How does an antibody grip a surface crowded with negative charge? The site on this bacterial protein-tyrosine-phosphatase spans a loop and a helix where aspartates and glutamates lie among hydrophobic side chains. Carboxylates are costly to pull out of water, so any binder that covers them has to make up for the lost hydration.

Target sequence: MHLLFLCSQNKRRSLTAEKLFDGQNGHQARSAGTENNARIKLTPGLVGWADIIFCMEKKHVRRLKEKYSDIIADKTVICLNIPDDYSYMDDDLCELFESVVPEYL

Starting antibody Fv: VH: EVQLVQSGAEVKKPGASVKVSCKASGYIFTYYRIHWVRQAPGQGLEWIGGILPLLGSTIYRRKFQGRVTMTADTSTSTVYMELSSLRSEDTAVYYCARLAKTGGHYWGQGTLVTVSS VL: DVQVTQSPSSLSASVGDRVTITCRSSQSVIELDGINSLSWYLHKPGKAPQLLIYEASNRASGVPDRFSGSGSGTDFTLTISSLQPEDFATYYCMQLKRKPYTFGQGTKVEIK

This is the structural model for those sequences.
Amino acid sequence: MHLLFLCSQNKRRSLTAEKLFDGQNGHQARSAGTENNARIKLTPGLVGWADIIFCMEKKHVRRLKEKYSDIIADKTVICLNIPDDYSYMDDDLCELFESVVPEYL
Amino acid sequence: EVQLVQSGAEVKKPGASVKVSCKASGYIFTYYRIHWVRQAPGQGLEWIGGILPLLGSTIYRRKFQGRVTMTADTSTSTVYMELSSLRSEDTAVYYCARLAKTGGHYWGQGTLVTVSS
Amino acid sequence: DVQVTQSPSSLSASVGDRVTITCRSSQSVIELDGINSLSWYLHKPGKAPQLLIYEASNRASGVPDRFSGSGSGTDFTLTISSLQPEDFATYYCMQLKRKPYTFGQGTKVEIK
Repeated sequence: MHLLFLCSQNKRRSLTAEKLFDGQNGHQARSAGTENNARIKLTPGLVGWADIIFCMEKKHVRRLKEKYSDIIADKTVICLNIPDDYSYMDDDLCELFESVVPEYL
Repeated sequence: EVQLVQSGAEVKKPGASVKVSCKASGYIFTYYRIHWVRQAPGQGLEWIGGILPLLGSTIYRRKFQGRVTMTADTSTSTVYMELSSLRSEDTAVYYCARLAKTGGHYWGQGTLVTVSS
Repeated sequence: DVQVTQSPSSLSASVGDRVTITCRSSQSVIELDGINSLSWYLHKPGKAPQLLIYEASNRASGVPDRFSGSGSGTDFTLTISSLQPEDFATYYCMQLKRKPYTFGQGTKVEIK
């Protein structure tokens, strides 16, 4: 499956998830940020590419629905509710992702 | 607001066990490791271990391995730390804490455990 | 395990003095994203530890700007630019890069 992970800046949470899941069990993972100054800014192409979209917070779900409602109408959108309290590749963050994300795959 | 509220002071004899509780509120309990830190009189701060409630995964400092058990009750958002085979040097104030690599650090009020004959 | 060593163990100072406390870790505390996972705490008897500095140099919310942190990798410094009466306390650095998390031995700052 094609997995897209979203947070605000794409520096910590969503980038960690991309690294953990890309190339695992036949999945491809990408990540982006919802904010203009993000590392990789979310695009219509990335949204269209995804089978499942994982948002870290409800504000990311809201931003996604505001801009891309037509594209995501038939896609699975999941809110993980993971706050911006973790460093990139933090071991607790990795444990959370590896526990929660597979439940949707 | 994030709050961590601990159980009250304990007096124990050597060889006994003590179980300290830490009730969390104001956040998603299962997503954050709760750490335990103690300070014996005249000593510095010492990390004991931590539990991530989502799967109950624990990490203990080697010095406490075999004497400490941490558990979580997700229905009450409460973490427990049990320390067994108590000795006088286990007399300390025990803190639970939610620690982040960023600025979100929250501490319980502390629980005095006194081990005396 | 990452050992963390503070210097000095104690110091005497007067109100208005500039105070410097150093912290050395046995291994780098730099995360993969370049951030230093090192924090500074103030601790007074009967109170929980109070976060002063996170990520080596960021002041926690509500902390006066006389407190500053600097350094990277293994060597870190907490500076109090002008010591105030409420600053007489014990100070700890703590590394949070890898478990077990470890504290320095503490630095007691006493009134001269």

Every structure here is modelled, and every effect on binding comes from a computed assessment of the interface, with nothing measured. Binder residues are marked heavy or light, and numbering runs sequentially along each chain. The starting design is the current lead until a candidate ranks better.

## Candidate 1

What happens when light D33I puts a branched hydrocarbon in place of an acid in CDR-L1?

Result: Predicted affinity decreases sharply. In the current lead, light D33 forms a salt bridge with target R12, hydrogen bonds to the backbone of target Y88 and rests against that residue. Isoleucine cannot supply the polar interactions, which may contribute, but this complex is too uncertain for its contacts to be read.

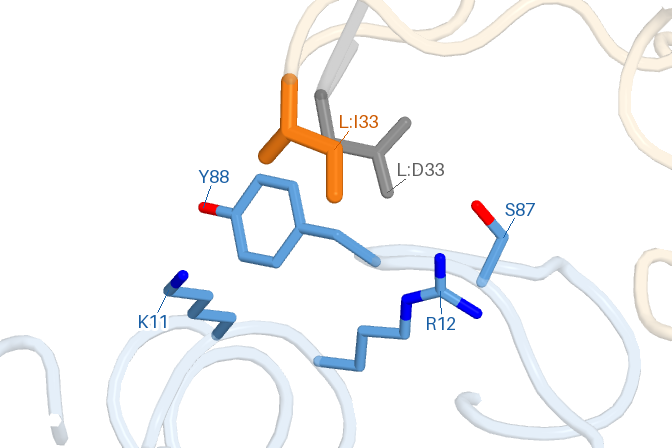
Light D33I near target K11, R12, S87 and Y88, with the old side chain gray, the new one orange and the target residues blue. Here and below, any dashes link polar atoms that lie close in one sampled model; the text goes by what most predictions agree on, which may be fewer bonds.

## Candidate 2

How does the design respond to heavy T102G, which removes a side chain from CDR-H3?

Result: It ranks worse. Threonine lies against target D85, whereas glycine makes no lasting contact. Heavy L55 picks up target E95, apparently too little to offset the missing side chain or a more flexible loop.

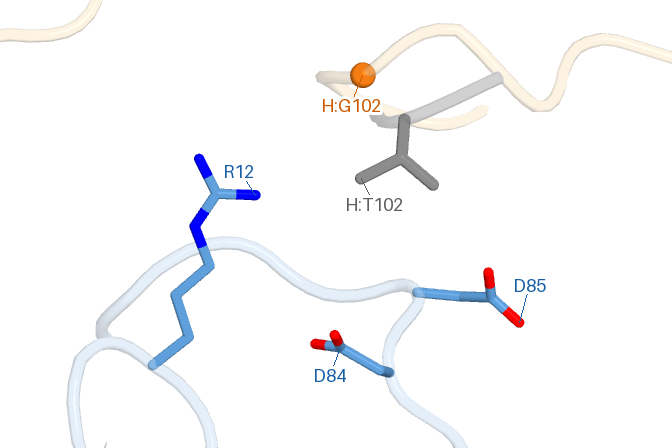
Heavy T102G with target R12, D84 and D85.

## Candidate 3

What do heavy S57D in CDR-H2 and light E31D and I35L in CDR-L1 do together?

Result: They bring a large predicted loss. Beforehand, heavy S57 hydrogen bonds to target E95, light E31 touches target S87, and light I35 grazes target R12. No reliable arrangement emerges afterwards. Repulsion between heavy D57 and target E95 is plausible, but that substitution is not tested alone.

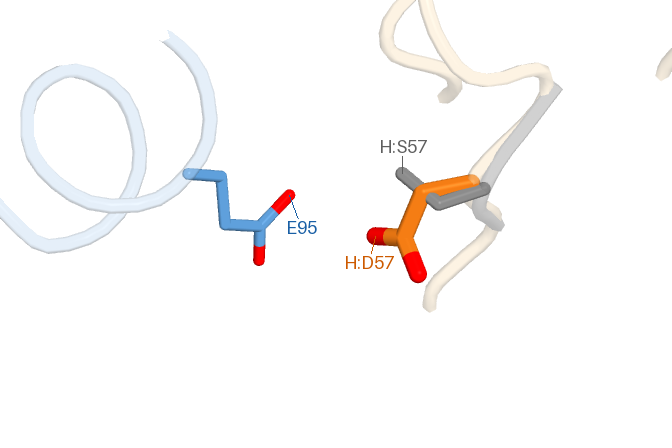
Heavy S57D beside target E95.

## Candidate 4

How does light D33L fare, with leucine replacing the CDR-L1 aspartate?

Result: It comes out behind in the prediction, though less severely than isoleucine. Leucine still leans on target Y88 but gives up the backbone hydrogen bond and the salt bridge to target R12. Light E31 also leaves target S87. Hydrophobic contact alone seems a poor substitute for the carboxylate.

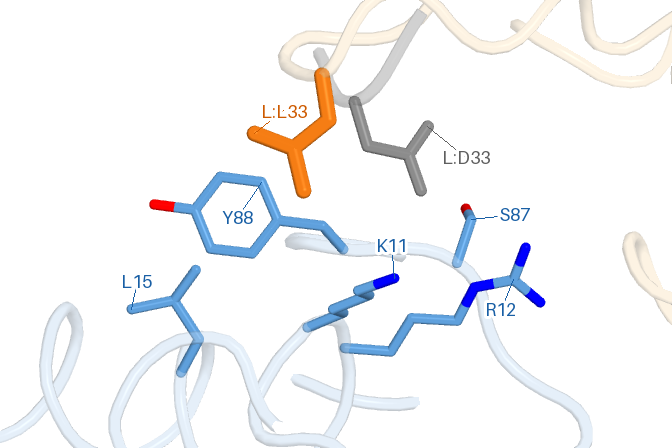
Light D33L among target K11, R12, L15, S87 and Y88.

## Candidate 5

What follows from combining heavy L52F, light E31G and light K99H?

Result: Predicted affinity decreases. In CDR-H2, phenylalanine keeps leucine's contact with target E95 and also reaches target L96. However, light G31 lets go of target S87. In CDR-L3, the lysine's salt bridges to target D91 and D92 give way to a histidine that only brushes D92. Losing positive charge there may matter, although the effects cannot be separated.

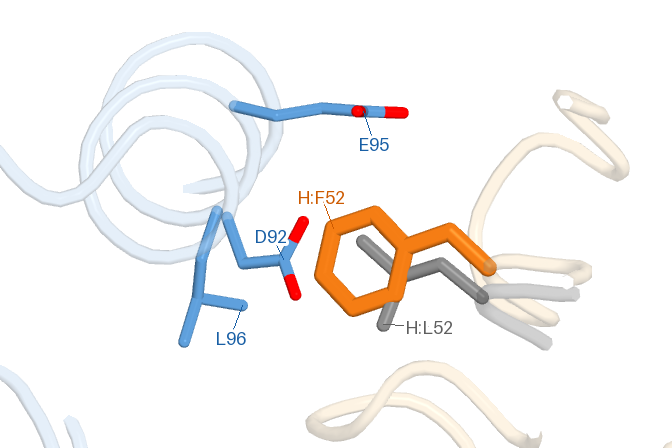
Heavy L52F with target D92, E95 and L96.

## Candidate 6

What is the effect of heavy L55K, which adds a positive charge to CDR-H2?

Result: This is a predicted gain, and the candidate becomes the current lead. Lysine sits against target S99, as leucine does. Elsewhere, heavy A100 meets target D85 and light D33 closes on target R12, while heavy R33 and K101 lose packing against target D92 and D90, respectively. The local contact does not explain the gain, but general attraction to the acidic helix might.

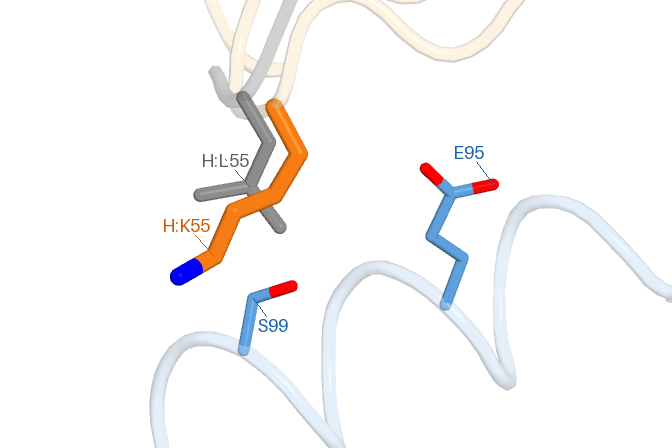
Heavy L55K near target E95 and S99.

## Candidate 7

With heavy K55 carried forward, how do heavy L52F, heavy T102G and light S37T perform?

Result: The combination ranks far worse. Heavy F52 touches target E95 and L96, just as leucine now does, but neighbouring heavy L54 loses target L96. Heavy G102 lacks threonine's hydrogen bond to target D85 and scarcely reaches it, and heavy A100 also slips off that acid. Light position 37 has no stable target contact either way. The glycine is unfavorable alone in candidate 2, so it probably accounts for some of this loss.

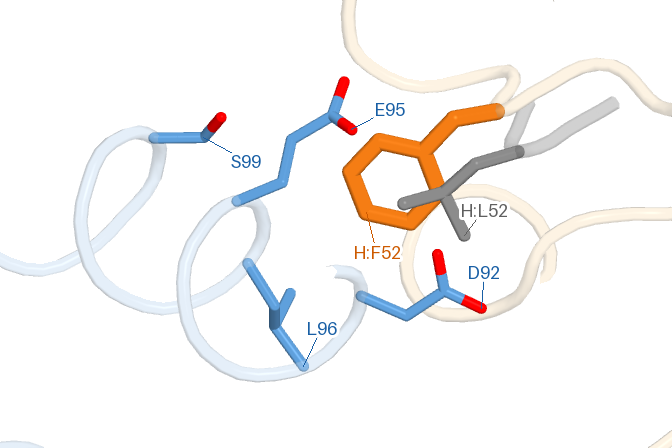
Heavy L52F alongside target D92, E95, L96 and S99.

## Candidate 8

Where do heavy S57T, heavy T102G and light E31P leave the design?

Result: They leave it behind the current lead in the prediction. Heavy T57 preserves the hydrogen bond to target E95 and adds packing. Heavy G102 abandons target D85, while light P31 loses glutamate's hydrogen bond and contact with target S87. Nearby, light L32 leaves target M89, and the packing of light D33 shifts from target Y88 to S87. Either the glycine or the proline could be responsible, or both.

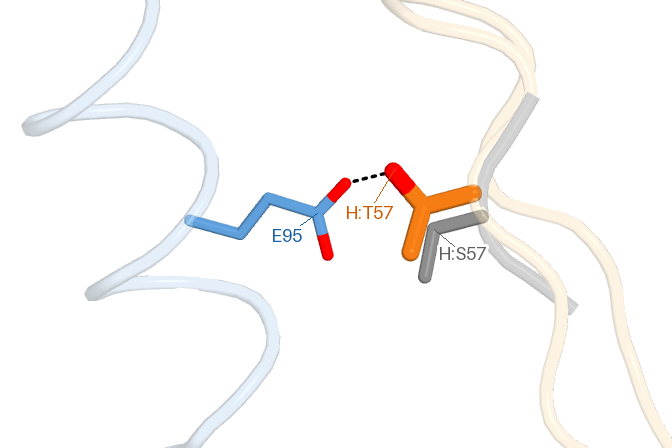
Heavy S57T next to target E95.

## Candidate 9

What does a polar side chain of similar size do in heavy L52N?

Result: Predicted affinity decreases. Asparagine trades leucine's packing against target E95 and L96 for a hydrogen bond to E95. Along CDR-H2, heavy L54, K55 and S57 lose their contacts with target L96, S99 and E95, respectively. New light chain contacts with target S87 and D91 do not make up the difference. Leucine may help seat the whole loop on the helix.

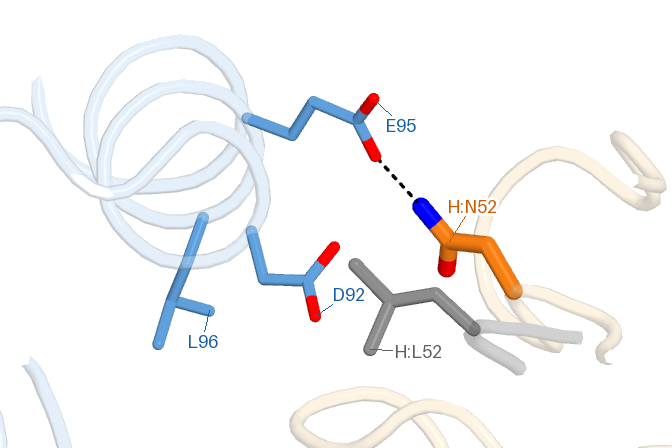
Heavy L52N with target D92, E95 and L96.

## Candidate 10

What about a polar ring at the same position, heavy L52H?

Result: The outcome is a predicted loss. Histidine retains target E95 but not L96. Heavy Y31 also draws away from target V100, and light D33 loses its packing against target R12. Together with the asparagine result, this suggests that heavy position 52 prefers a nonpolar side chain, despite the acids nearby.

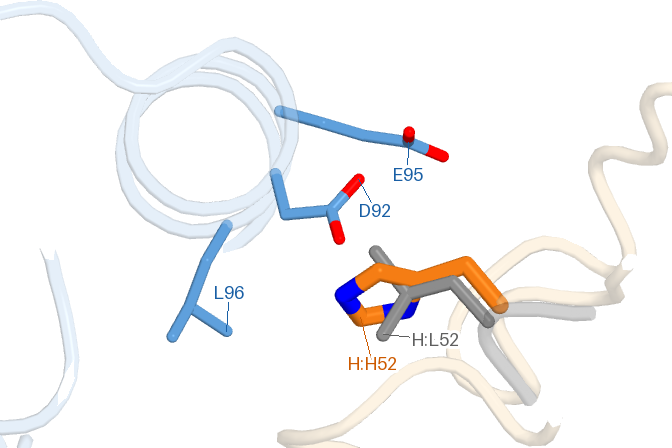
Heavy L52H with target D92, E95 and L96.

## Candidate 11

How does heavy I28F, an aromatic substitution in CDR-H1, compare with the current lead?

Result: It ranks about level and is not kept. Both side chains only skim target N81, so the ring seems to find little extra surface. Elsewhere, heavy K101 gains packing against target D90, and light D33 loses it against target R12.

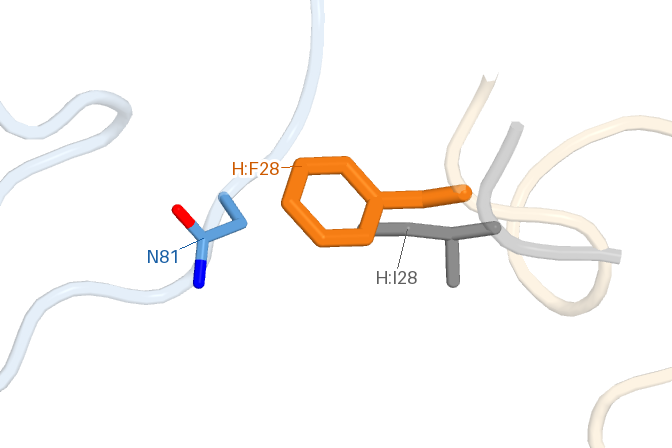
Heavy I28F beside target N81.

## Candidate 12

What does heavy S57T do by itself?

Result: Predicted affinity is essentially unchanged, and serine stays. Either hydroxyl hydrogen bonds to target E95, and threonine's added packing brings no clear benefit. This points to the other substitutions as the likely source of the loss in candidate 8.

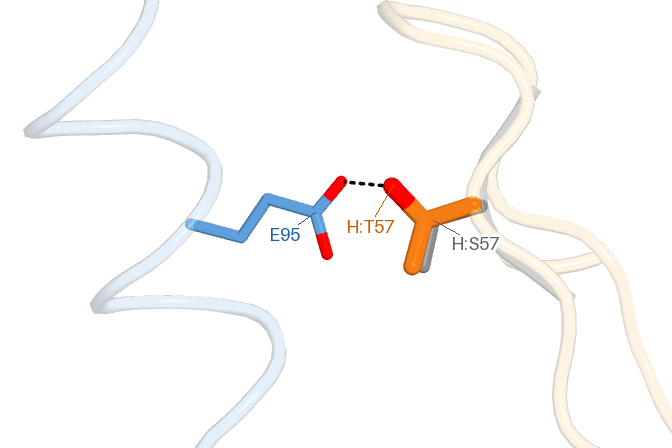
Heavy S57T with target E95.

## Candidate 13

What happens when heavy A100V enlarges a small side chain in CDR-H3?

Result: Predicted affinity increases, so valine joins heavy K55 in the current lead. Like alanine, it rests against target D85. Heavy R33 regains packing against target D92, while heavy Y31 and light D33 lose theirs against target V100 and R12, respectively. Valine may fill the space better or stiffen the loop, but the contacts do not settle why.

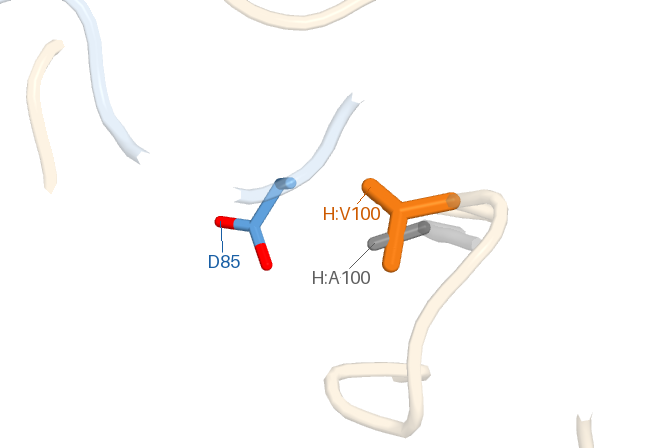
Heavy A100V beside target D85.

## Candidate 14

How does the design take the rings introduced by heavy V100F, heavy K101H and light I35W?

Result: It ranks worse. Heavy F100 extends its contact from target D85 to Y86 as well. Heavy H101 touches target S87 and replaces lysine's salt bridge to target D90 with a hydrogen bond. Light W35, like isoleucine, hardly reaches target R12, and light E31 loses packing against target S87. Heavy T102 exchanges its packing and hydrogen bond with target D85 for a bond to that residue's backbone. Crowding in CDR-H3 is a possible cause, though no substitution is isolated.

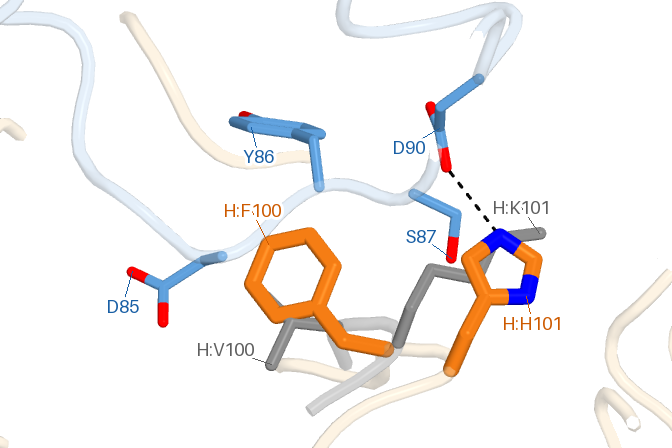
Heavy K101H and V100F among target D85, Y86, S87 and D90.

## Candidate 15

What comes of placing small polar residues in CDR-H1 and CDR-H3 through heavy Y31S, K101S and T102N?

Result: The candidate comes out ahead in the prediction and becomes the current lead. Heavy Y31 hydrogen bonds to the backbone of target L80 and covers target N81, I82 and L96. Serine instead bonds to the backbone of target N81 and touches target P83, keeping its own backbone bond to target Y86. Heavy S101 swaps the salt bridge with target D90 for a hydrogen bond to target S87. Heavy N102 maintains threonine's hydrogen bond and packing with target D85, and heavy K55 gains a salt bridge to target E103. A closer fit to the target loop is plausible, but the credit belongs to the set.

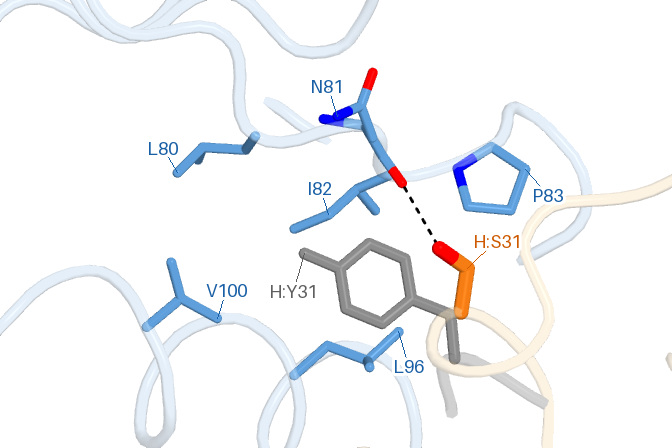
Heavy Y31S among target L80, N81, I82, P83, L96 and V100.

## The final design

Candidate 15 is the best overall and ranks far better than the start in the prediction. It carries heavy Y31S, L55K, A100V, K101S and T102N, with the light chain unchanged.

Final sequence: VH: EVQLVQSGAEVKKPGASVKVSCKASGYIFTSYRIHWVRQAPGQGLEWIGGILPLKGSTIYRRKFQGRVTMTADTSTSTVYMELSSLRSEDTAVYYCARLVSNGGHYWGQGTLVTVSS VL: DVQVTQSPSSLSASVGDRVTITCRSSQSVIELDGINSLSWYLHKPGKAPQLLIYEASNRASGVPDRFSGSGSGTDFTLTISSLQPEDFATYYCMQLKRKPYTFGQGTKVEIK

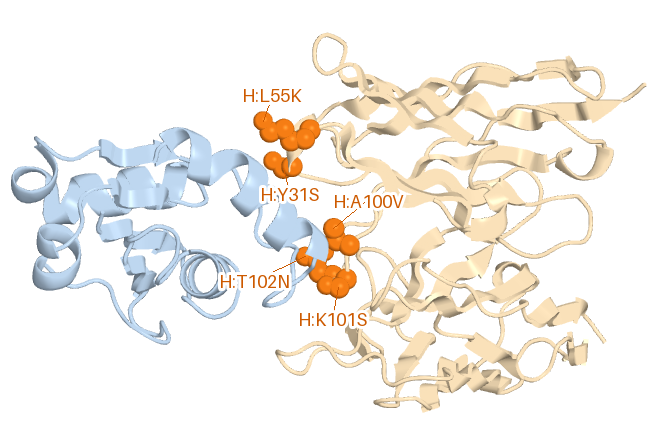
The final complex, with the target pale blue, the binder pale orange and the side chains that differ from the start shown as orange spheres.

## What this target wants

Along the target helix, the predictions favor a nonpolar patch flanked by positive charge. Heavy L52 and L54 cover target L96, while heavy R33 pairs with target D92 and E95, light K99 with target D92, and heavy K55 with target E103. Serine or threonine at heavy position 57 offers target E95 a hydroxyl.

Around target D85, they favor compact packing and hydrogen bond donors: valine at heavy position 100, threonine or asparagine at heavy 102, and heavy Y32. Serines at heavy 31 and 101 suit the target loop, with support only in combination. Light L32 and D33 hold the region around target Y88, where aspartate is preferred to either hydrophobic replacement at position 33. The roles of heavy Y32, R33 and L54 and light L32 rest on modelled contacts alone.

The predictions argue against glycine at heavy 102, polar residues at heavy 52, and leucine or isoleucine at light 33. Less certainly, they also discourage an acid facing target E95 and added rings in CDR-H3.